A binder for this bacterial recombinase has to cover a long, chemically mixed helical surface. Leucine, isoleucine and aromatic side chains offer nonpolar packing, but they lie among charged and polar groups that are costly to bury without a partner.

The target sequence is: MQEQVKASQLITDDYEYIKSGKALKDFEEKNKRLEDRLLDEQIKNGKVIDEYNDLADSYNNLLEQNQEKEKELNRSYKLFNNVFKLIKGVMKEETYHSLINHIDNHLESSKMRETMIVDDNDEQFFKKKYQRHEPEIIFEDERDDGYTL

The starting minibinder is: SLEEEEEENEEESRRFNRAARITKRILRKAKKKQSPSTQKLYRKFLKLLDLIAKYFNKIMKEKKKQIKLLKLLSQ

Folding the sequences together gives this model.
């Protein structure tokens, strides 16, 4: 008897729940909560994507900087090779030949094979980059001036 | 690989710095046999080699830092 009455009330309660509009309000509230959660997840995903893109940009910038440093490294080899051309012009031939023989094994020829004559712009760039120190290359006046001793 | 590039850069740095040291040693020895005005020119060559070596080593240090950062970012 009581269980049948309780079962009948439960069926009636469900009917009133639907007819009164409470079921619609409850679905609307659940849907709003789900929409709010979806938006929150979309924002979180957007932030993760932005962070990934920022990291990828940083990585690519480092790769570009490394490539530019390789060009500067090649410039240092050109400068080194051009110093040897200057030395060759002043040093006795047998001494220069001995110098080159001593260092051949220590310099990797692959980096030196692309040697270009350092022009004045490259030399000034090098001096300017280390400008805390005075420029000290004044070749022609000093060599000619006191040569006879 | 980044590890291979790092090892190659370290070997390259050792080779360059050794060549610079040997060159400076030979220049100093040859300078002693020269007139005073020619010795002044040799001193300028030695200073120029010092500047080039500083520039080279600064570049290699920066490349080493960049490779370390690239390794961290690629984890």
């Amino acid at each position: 008897m009581q269980e049948q009455v309780k079962a009948s009330q439960l069926i009636t309660d469900d009917y009133e729940y639907i007819k009164s509009g409470k079921a619609l309000k409850d679905f609307e509230e659940k849907n709003k909560r789900l929409e709010d959660r979806l938006l929150d997840e979309q924002i979180k995903n957007g932030k993760v994507i932005d962070e990934y893109n920022d990291l990828a940009d940083s990585y690519n910038n480092l790769l570009e900087q490394n490539q530019e440093k390789e060009k500067e490294l090649n410039r240092s080899y050109k400068l080194f090779n051009n110093v040897f051309k200057l030395i060759k012009g002043v040093m006795k031939e047998e001494t220069y030949h001995s110098l080159i023989n001593h260092i051949d094994n220590h310099l990797e020829s692959s980096k030196m094979r692309e040697t270009m004559i350092v022009d004045d712009n490259d030399e000034q760039f090098f001096k300017k980059k280390y400008q805390r120190h005075e420029p000290e290359i004044i070749f022609e006046d000093e060599r000619d001036d006191g040569y006879t001793l | 690989s980044l590890e291979e590039e790092e090892e190659e850069n370290e070997e390259e740095s050792r080779r360059f710095n050794r060549a610079a040291r040997i060159t400076k040693r030979i220049l100093r020895k040859a300078k002693k046999k020269q007139s005073p005005s020619t010795q002044k020119l040799y001193r300028k060559f030695l200073k120029l080699l010092d500047l080039i070596a500083k520039y080279f080593n600064k570049i290699m240090k920066e490349k080493k830092k960049q490779i370390k950062l690239l390794k961290l970012l690629s984890q």

Its 75 residues present two helices to the target. All structures and binding effects described here come from computation, and none has been measured.

## Design 1: position 67

With p.Ile67Lys, the modelled interaction gets weaker, and the starting design remains the current lead. Binder Ile67, on the second helix, only grazes target Asn66. The variant cannot be placed reliably, and so marginal a contact does little to explain the loss.

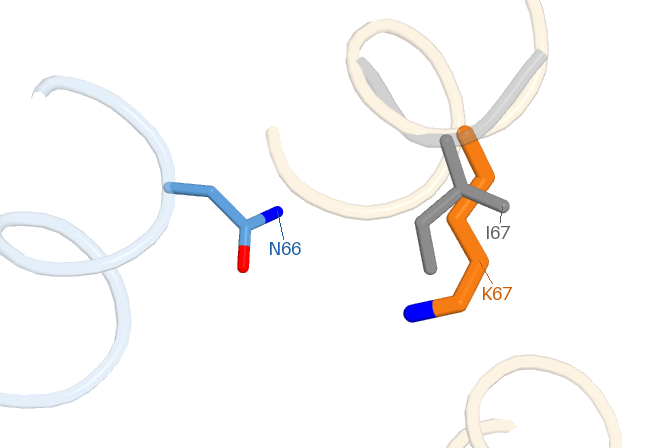
p.Ile67Lys near target Asn66, overlaid on the earlier pose, with the old side chain gray, the new one orange and target residues blue. In every panel, a dashed line is a polar contact in that particular model; the description keeps to bonds found in a majority of the models.

## Design 2: positions 38, 69 and 73

The combination p.Thr38Ala+p.Leu69Phe+p.Leu73Tyr is a poorer predicted binder and is dropped. In the current lead, binder Thr38 brushes target Val90, binder Leu69 rests on target Leu62, and binder Leu73 meets target Leu55 and Tyr59. Two aromatic rings may crowd this end of the second helix, but the new pose is uncertain and no substitution can be singled out.

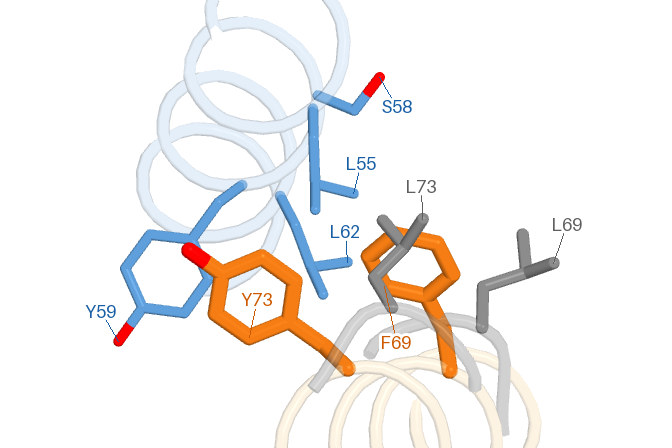
p.Leu69Phe and p.Leu73Tyr with target Leu55, Ser58, Tyr59 and Leu62.

## Design 3: position 54

Predicted binding is essentially unchanged by p.Lys54Tyr, which is not kept. Neither side chain at this second-helix position holds a steady target contact, so the added ring apparently has no surface to bury.

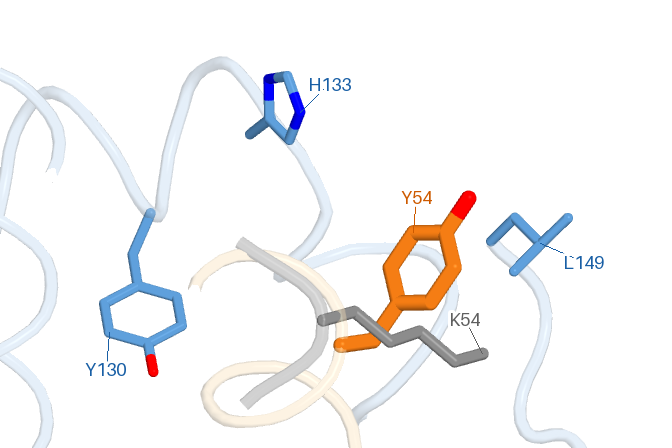
p.Lys54Tyr with target Tyr130, His133 and Leu149.

## Design 4: positions 26, 47 and 56

Together, p.Ile26Gln+p.Lys47Asn+p.Phe56Leu are predicted to diminish binding sharply, and all are discarded. Binder Ile26, on the first helix, lies against target Leu99 and His102, while binder Phe56, on the second, covers target Leu73 and Tyr77. Binder Lys47 has no lasting partner. Making one packing residue polar and shrinking another plausibly loosens both helices, although the variant gives no dependable pose to confirm this.

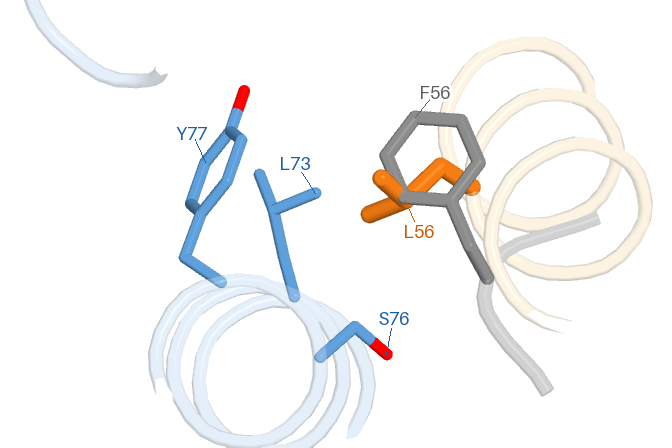
p.Phe56Leu with target Leu73, Ser76 and Tyr77.

## Design 5: position 66

The substitution p.Gln66Asn is predicted to bind more tightly and becomes the current lead. Binder Gln66 packs against target Gln65 and Asn66, hydrogen bonding to the latter. Asparagine, one methylene shorter, hydrogen bonds to both and touches target Leu62. The shorter, less flexible side chain probably holds its amide at a better distance from this polar pair.

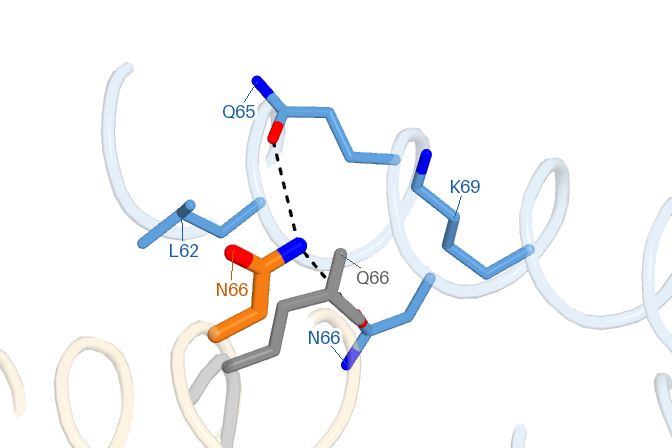
p.Gln66Asn with target Leu62, Gln65, Asn66 and Lys69.

## Design 6: positions 2, 27 and 56

Under p.Leu2Tyr+p.Leu27Ile+p.Phe56Asp, the modelled interaction gets much weaker, so the current lead stands. Binder Leu2 makes no steady contact, binder Leu27 sits on target Ile87, and binder Phe56 spans target Leu73, Ser76 and Tyr77. Aspartate would bring a charge to a patch that an aromatic ring had covered. That is a likely cause, but the pose is unreliable and the substitution is not tested alone.

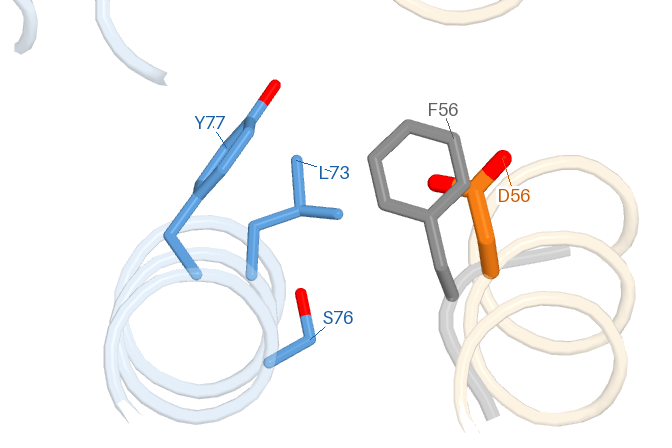
p.Phe56Asp, superimposed on the earlier pose, with target Leu73, Ser76 and Tyr77.

## Design 7: positions 42, 59 and 73

The variant p.Tyr42Ser+p.Ile59Gln+p.Leu73His is expected to be a far weaker binder and is set aside. Binder position 42 loses its light touch on target Val90 and Met91, and position 73 leaves target Ser58 and Tyr59. The pose shifts: where binder Ile59 lay across target Lys69, Glu72 and Leu73, glutamine now hydrogen bonds to distant target Ser98. That bond appears to be poor compensation for packing lost along the second helix.

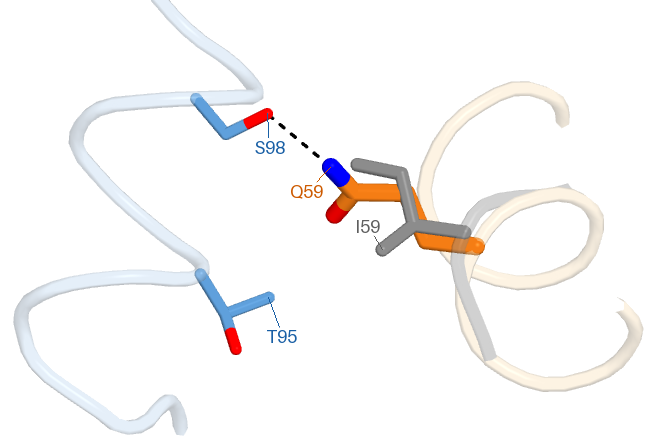
p.Ile59Gln with target Thr95 and Ser98, the old binder overlaid on the new pose.

## Design 8: positions 15, 26 and 45

Introducing p.Arg15Glu+p.Ile26Tyr+p.Phe45Tyr is predicted to boost binding, and this design becomes the current lead. Binder Tyr26 keeps isoleucine's contacts with target Leu99 and His102 and adds hydrogen bonds to target His102 and Ser98, including the serine's backbone. A ring bearing a hydroxyl seems well suited to this partly polar patch.

Binder Glu15 gives up arginine's salt bridge to target Glu108 and sits near that like charge, but packs against target Leu107 and Met112. Binder Tyr45 retains phenylalanine's target partners, Leu86, Ile87 and Val90. Tyr26 offers the clearest explanation, though the three effects cannot be separated.

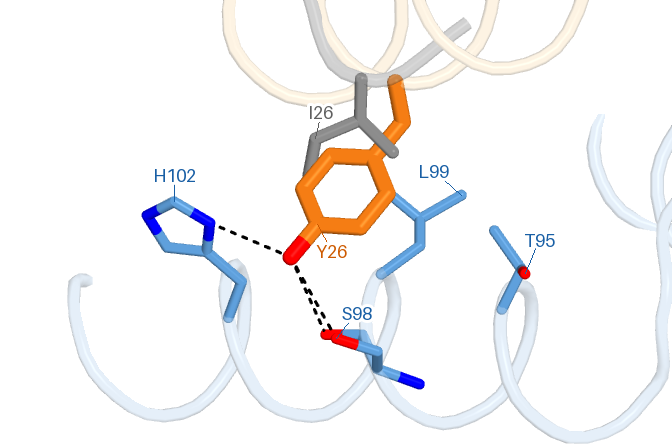
p.Ile26Tyr with target Thr95, Ser98, Leu99 and His102.

## Design 9: positions 43, 67 and 70

With p.Arg43Lys+p.Ile67Leu+p.Leu70Met, the modelled interaction holds level, and the current lead stays. Binder position 43 remains out of contact, and Leu67 skims target Asn66 as isoleucine did. Binder Met70 takes over leucine's packing against target Tyr59, Leu62 and Leu63, suggesting that either aliphatic shape fits there.

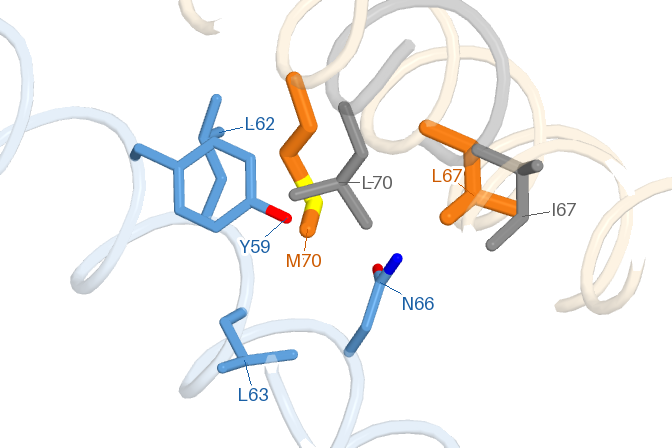
p.Ile67Leu and p.Leu70Met with target Tyr59, Leu62, Leu63 and Asn66.

## Design 10: positions 18, 26 and 49

The set p.Arg18Asn+p.Tyr26Leu+p.Leu49Met is predicted to bind much more weakly and is not retained. Binder Asn18 loses arginine's contact with target His106. Binder Leu26 still reaches target Leu99 and His102 but cannot make tyrosine's hydrogen bonds. Binder Met49 preserves packing against target Phe80 and Val83, so the damage probably lies at the two first-helix positions.

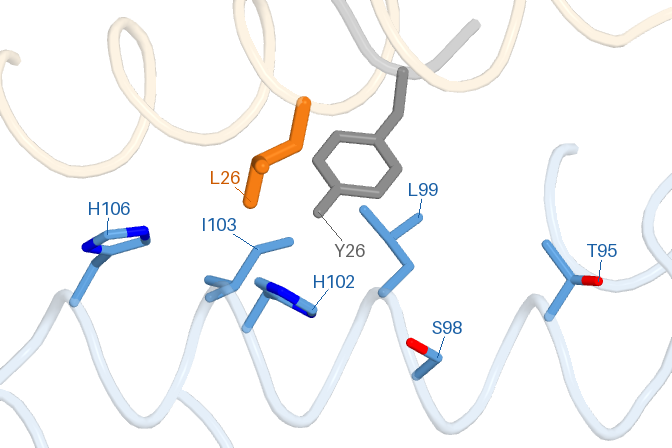
p.Tyr26Leu with target Thr95, Ser98, Leu99, His102, Ile103 and His106.

## Design 11: position 43

On its own, p.Arg43Lys leaves predicted binding about where it was, and the current lead is unchanged. The exchange conserves a positive charge at a second-helix position that does not steadily engage the target.

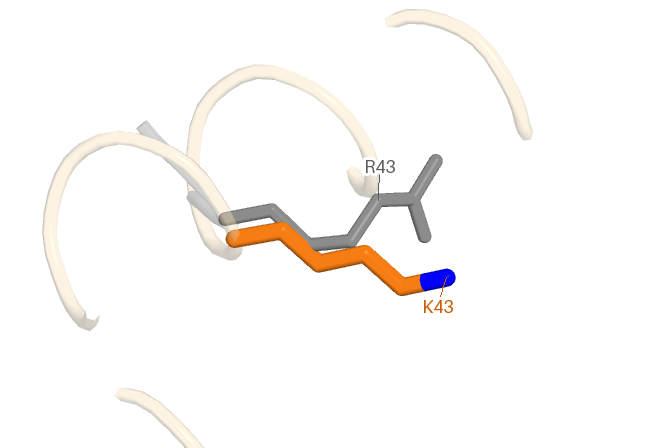
p.Arg43Lys, with no target residue near enough to draw.

## Design 12: position 44

The substitution p.Lys44Arg gives a comparable predicted binder and is not adopted. Neither basic side chain settles on the target. Elsewhere, binder Glu15 gains a hydrogen bond to the backbone of target Glu108, without evident benefit.

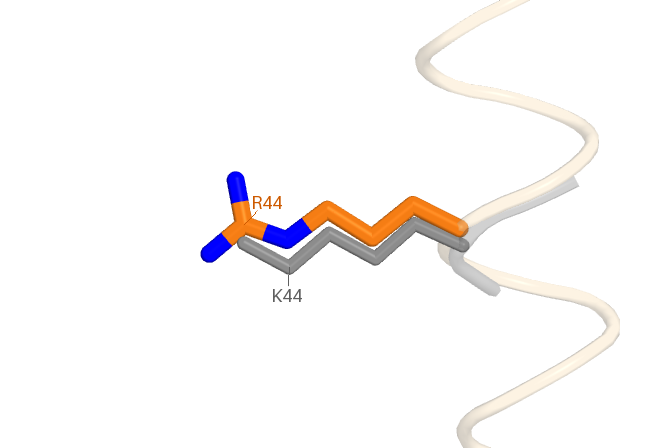
p.Lys44Arg, too far from the target for any of its residues to appear.

## Design 13: positions 43, 73 and 74

No appreciable change in predicted binding follows p.Arg43Lys+p.Leu73Ile+p.Ser74Leu, so the current lead remains. Binder Lys43 stays clear of the interface. Binder Ile73 adds target Leu55 to its contacts with Ser58 and Tyr59, and binder Leu74 rests on that tyrosine, which serine only grazed. Meanwhile binder Leu49 loses target Val83, perhaps offsetting the extra packing at the helix tip.

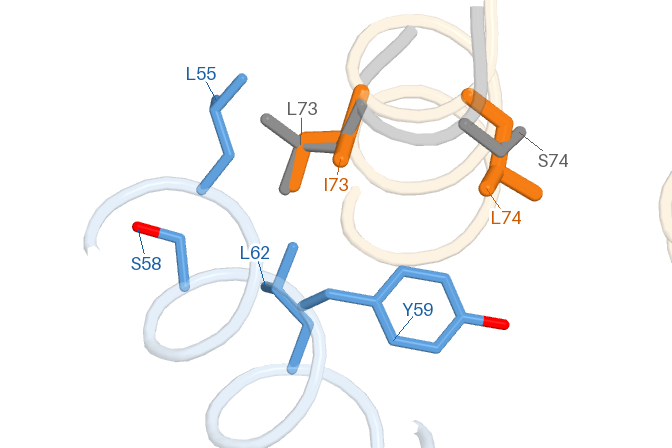
p.Leu73Ile and p.Ser74Leu with target Leu55, Ser58, Tyr59 and Leu62.

## Design 14: position 52

The p.Ile52Met variant is expected to be a weaker binder and is dropped. Methionine keeps isoleucine's contacts with target Leu79 and Phe80 and extends to Val83. However, binder Ala20, Tyr55 and Phe56 lose contact with target Phe80, Glu72 and Ser76, respectively. The longer side chain may disturb the surrounding fit in this central hydrophobic patch.

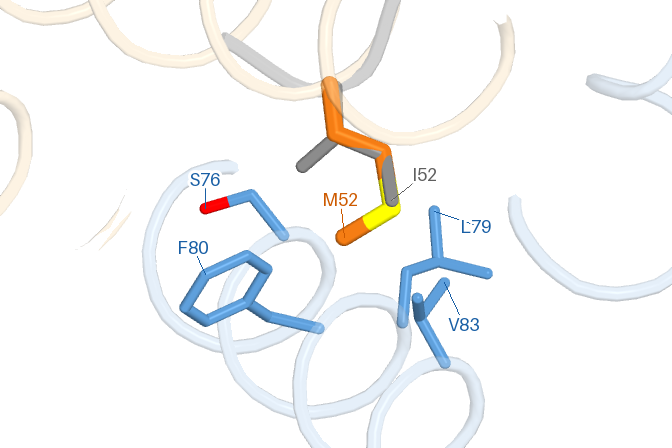
p.Ile52Met with target Ser76, Leu79, Phe80 and Val83.

## Design 15: positions 8, 59 and 69

For p.Glu8Gln+p.Ile59Ala+p.Leu69Lys, the modelled interaction stays about the same, and the current lead is kept. Binder Gln8 loses glutamate's salt bridge to target Arg132. Binder Ala59 keeps target Leu73 but no longer reaches target Lys69 or Glu72. Binder Lys69 packs against target Leu62 as leucine did. The contacts do not show why these losses cost so little.

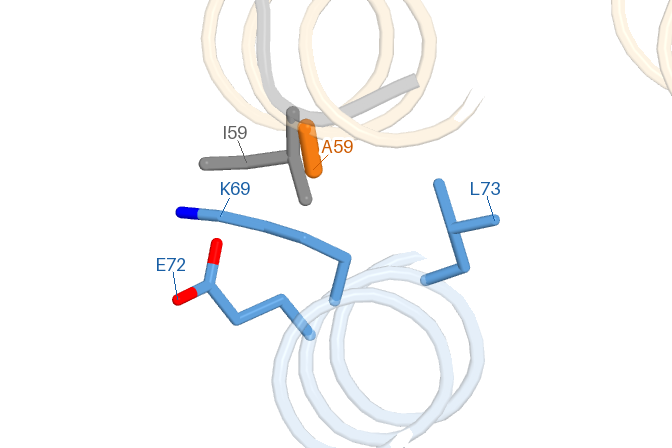
p.Ile59Ala with target Lys69, Glu72 and Leu73.

## Design 16: positions 43, 69 and 73

The combination p.Arg43Lys+p.Leu69Lys+p.Leu73Ile is a better predicted binder and becomes the current lead. Binder Lys43 still has no steady partner. Binder Lys69 keeps the contact with target Leu62, presumably through its methylenes, and binder Ile73 keeps target Ser58 and Tyr59. The gains lie on the first helix, where binder Glu12 forms a salt bridge to target Lys111 and binder Glu15 hydrogen bonds to the backbone of target Glu108. Each substitution has appeared in a neutral design, and the local contacts do not explain their joint effect.

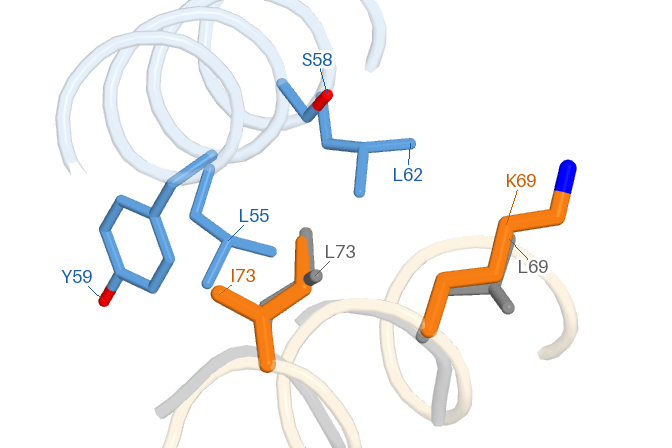
p.Leu69Lys and p.Leu73Ile with target Leu55, Ser58, Tyr59 and Leu62.

## What the target asks of a binder

Design 16 is the best overall, with a confidently modelled interface, and is predicted to bind far more tightly than the start. It carries p.Arg15Glu+p.Ile26Tyr+p.Arg43Lys+p.Phe45Tyr+p.Gln66Asn+p.Leu69Lys+p.Leu73Ile.

Its sequence is: SLEEEEEENEEESREFNRAARITKRYLRKAKKKQSPSTQKLYKKYLKLLDLIAKYFNKIMKEKKKNIKKLKLISQ

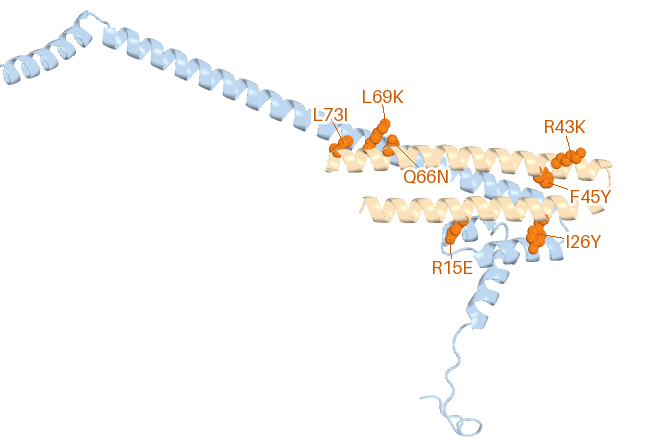
The final complex, with the target pale blue, the binder pale orange and side chains that differ from the start as orange spheres.

The predictions favor a hydrophobic center, with binder Phe16, Leu49, Ile52 and Phe56 covering the target from Leu73 to Val83, and aliphatic residues at binder positions 70 and 73 against target Tyr59. Around that packing, they favor well-placed polar groups: binder Tyr26 at target Ser98 and His102, binder Asn66 at target Gln65 and Asn66, and binder Glu12, Glu15 and Arg18 near target residues 106 to 111. Binder position 69 accepts lysine, while the changes tried at 43, 44 and 54 offer little alone.

The predictions argue against methionine at binder position 52 and lysine at 67. On evidence from combined substitutions only, they also discourage giving up Tyr26 or Phe56, adding aromatic bulk at 69 and 73, and making several packing positions polar at once.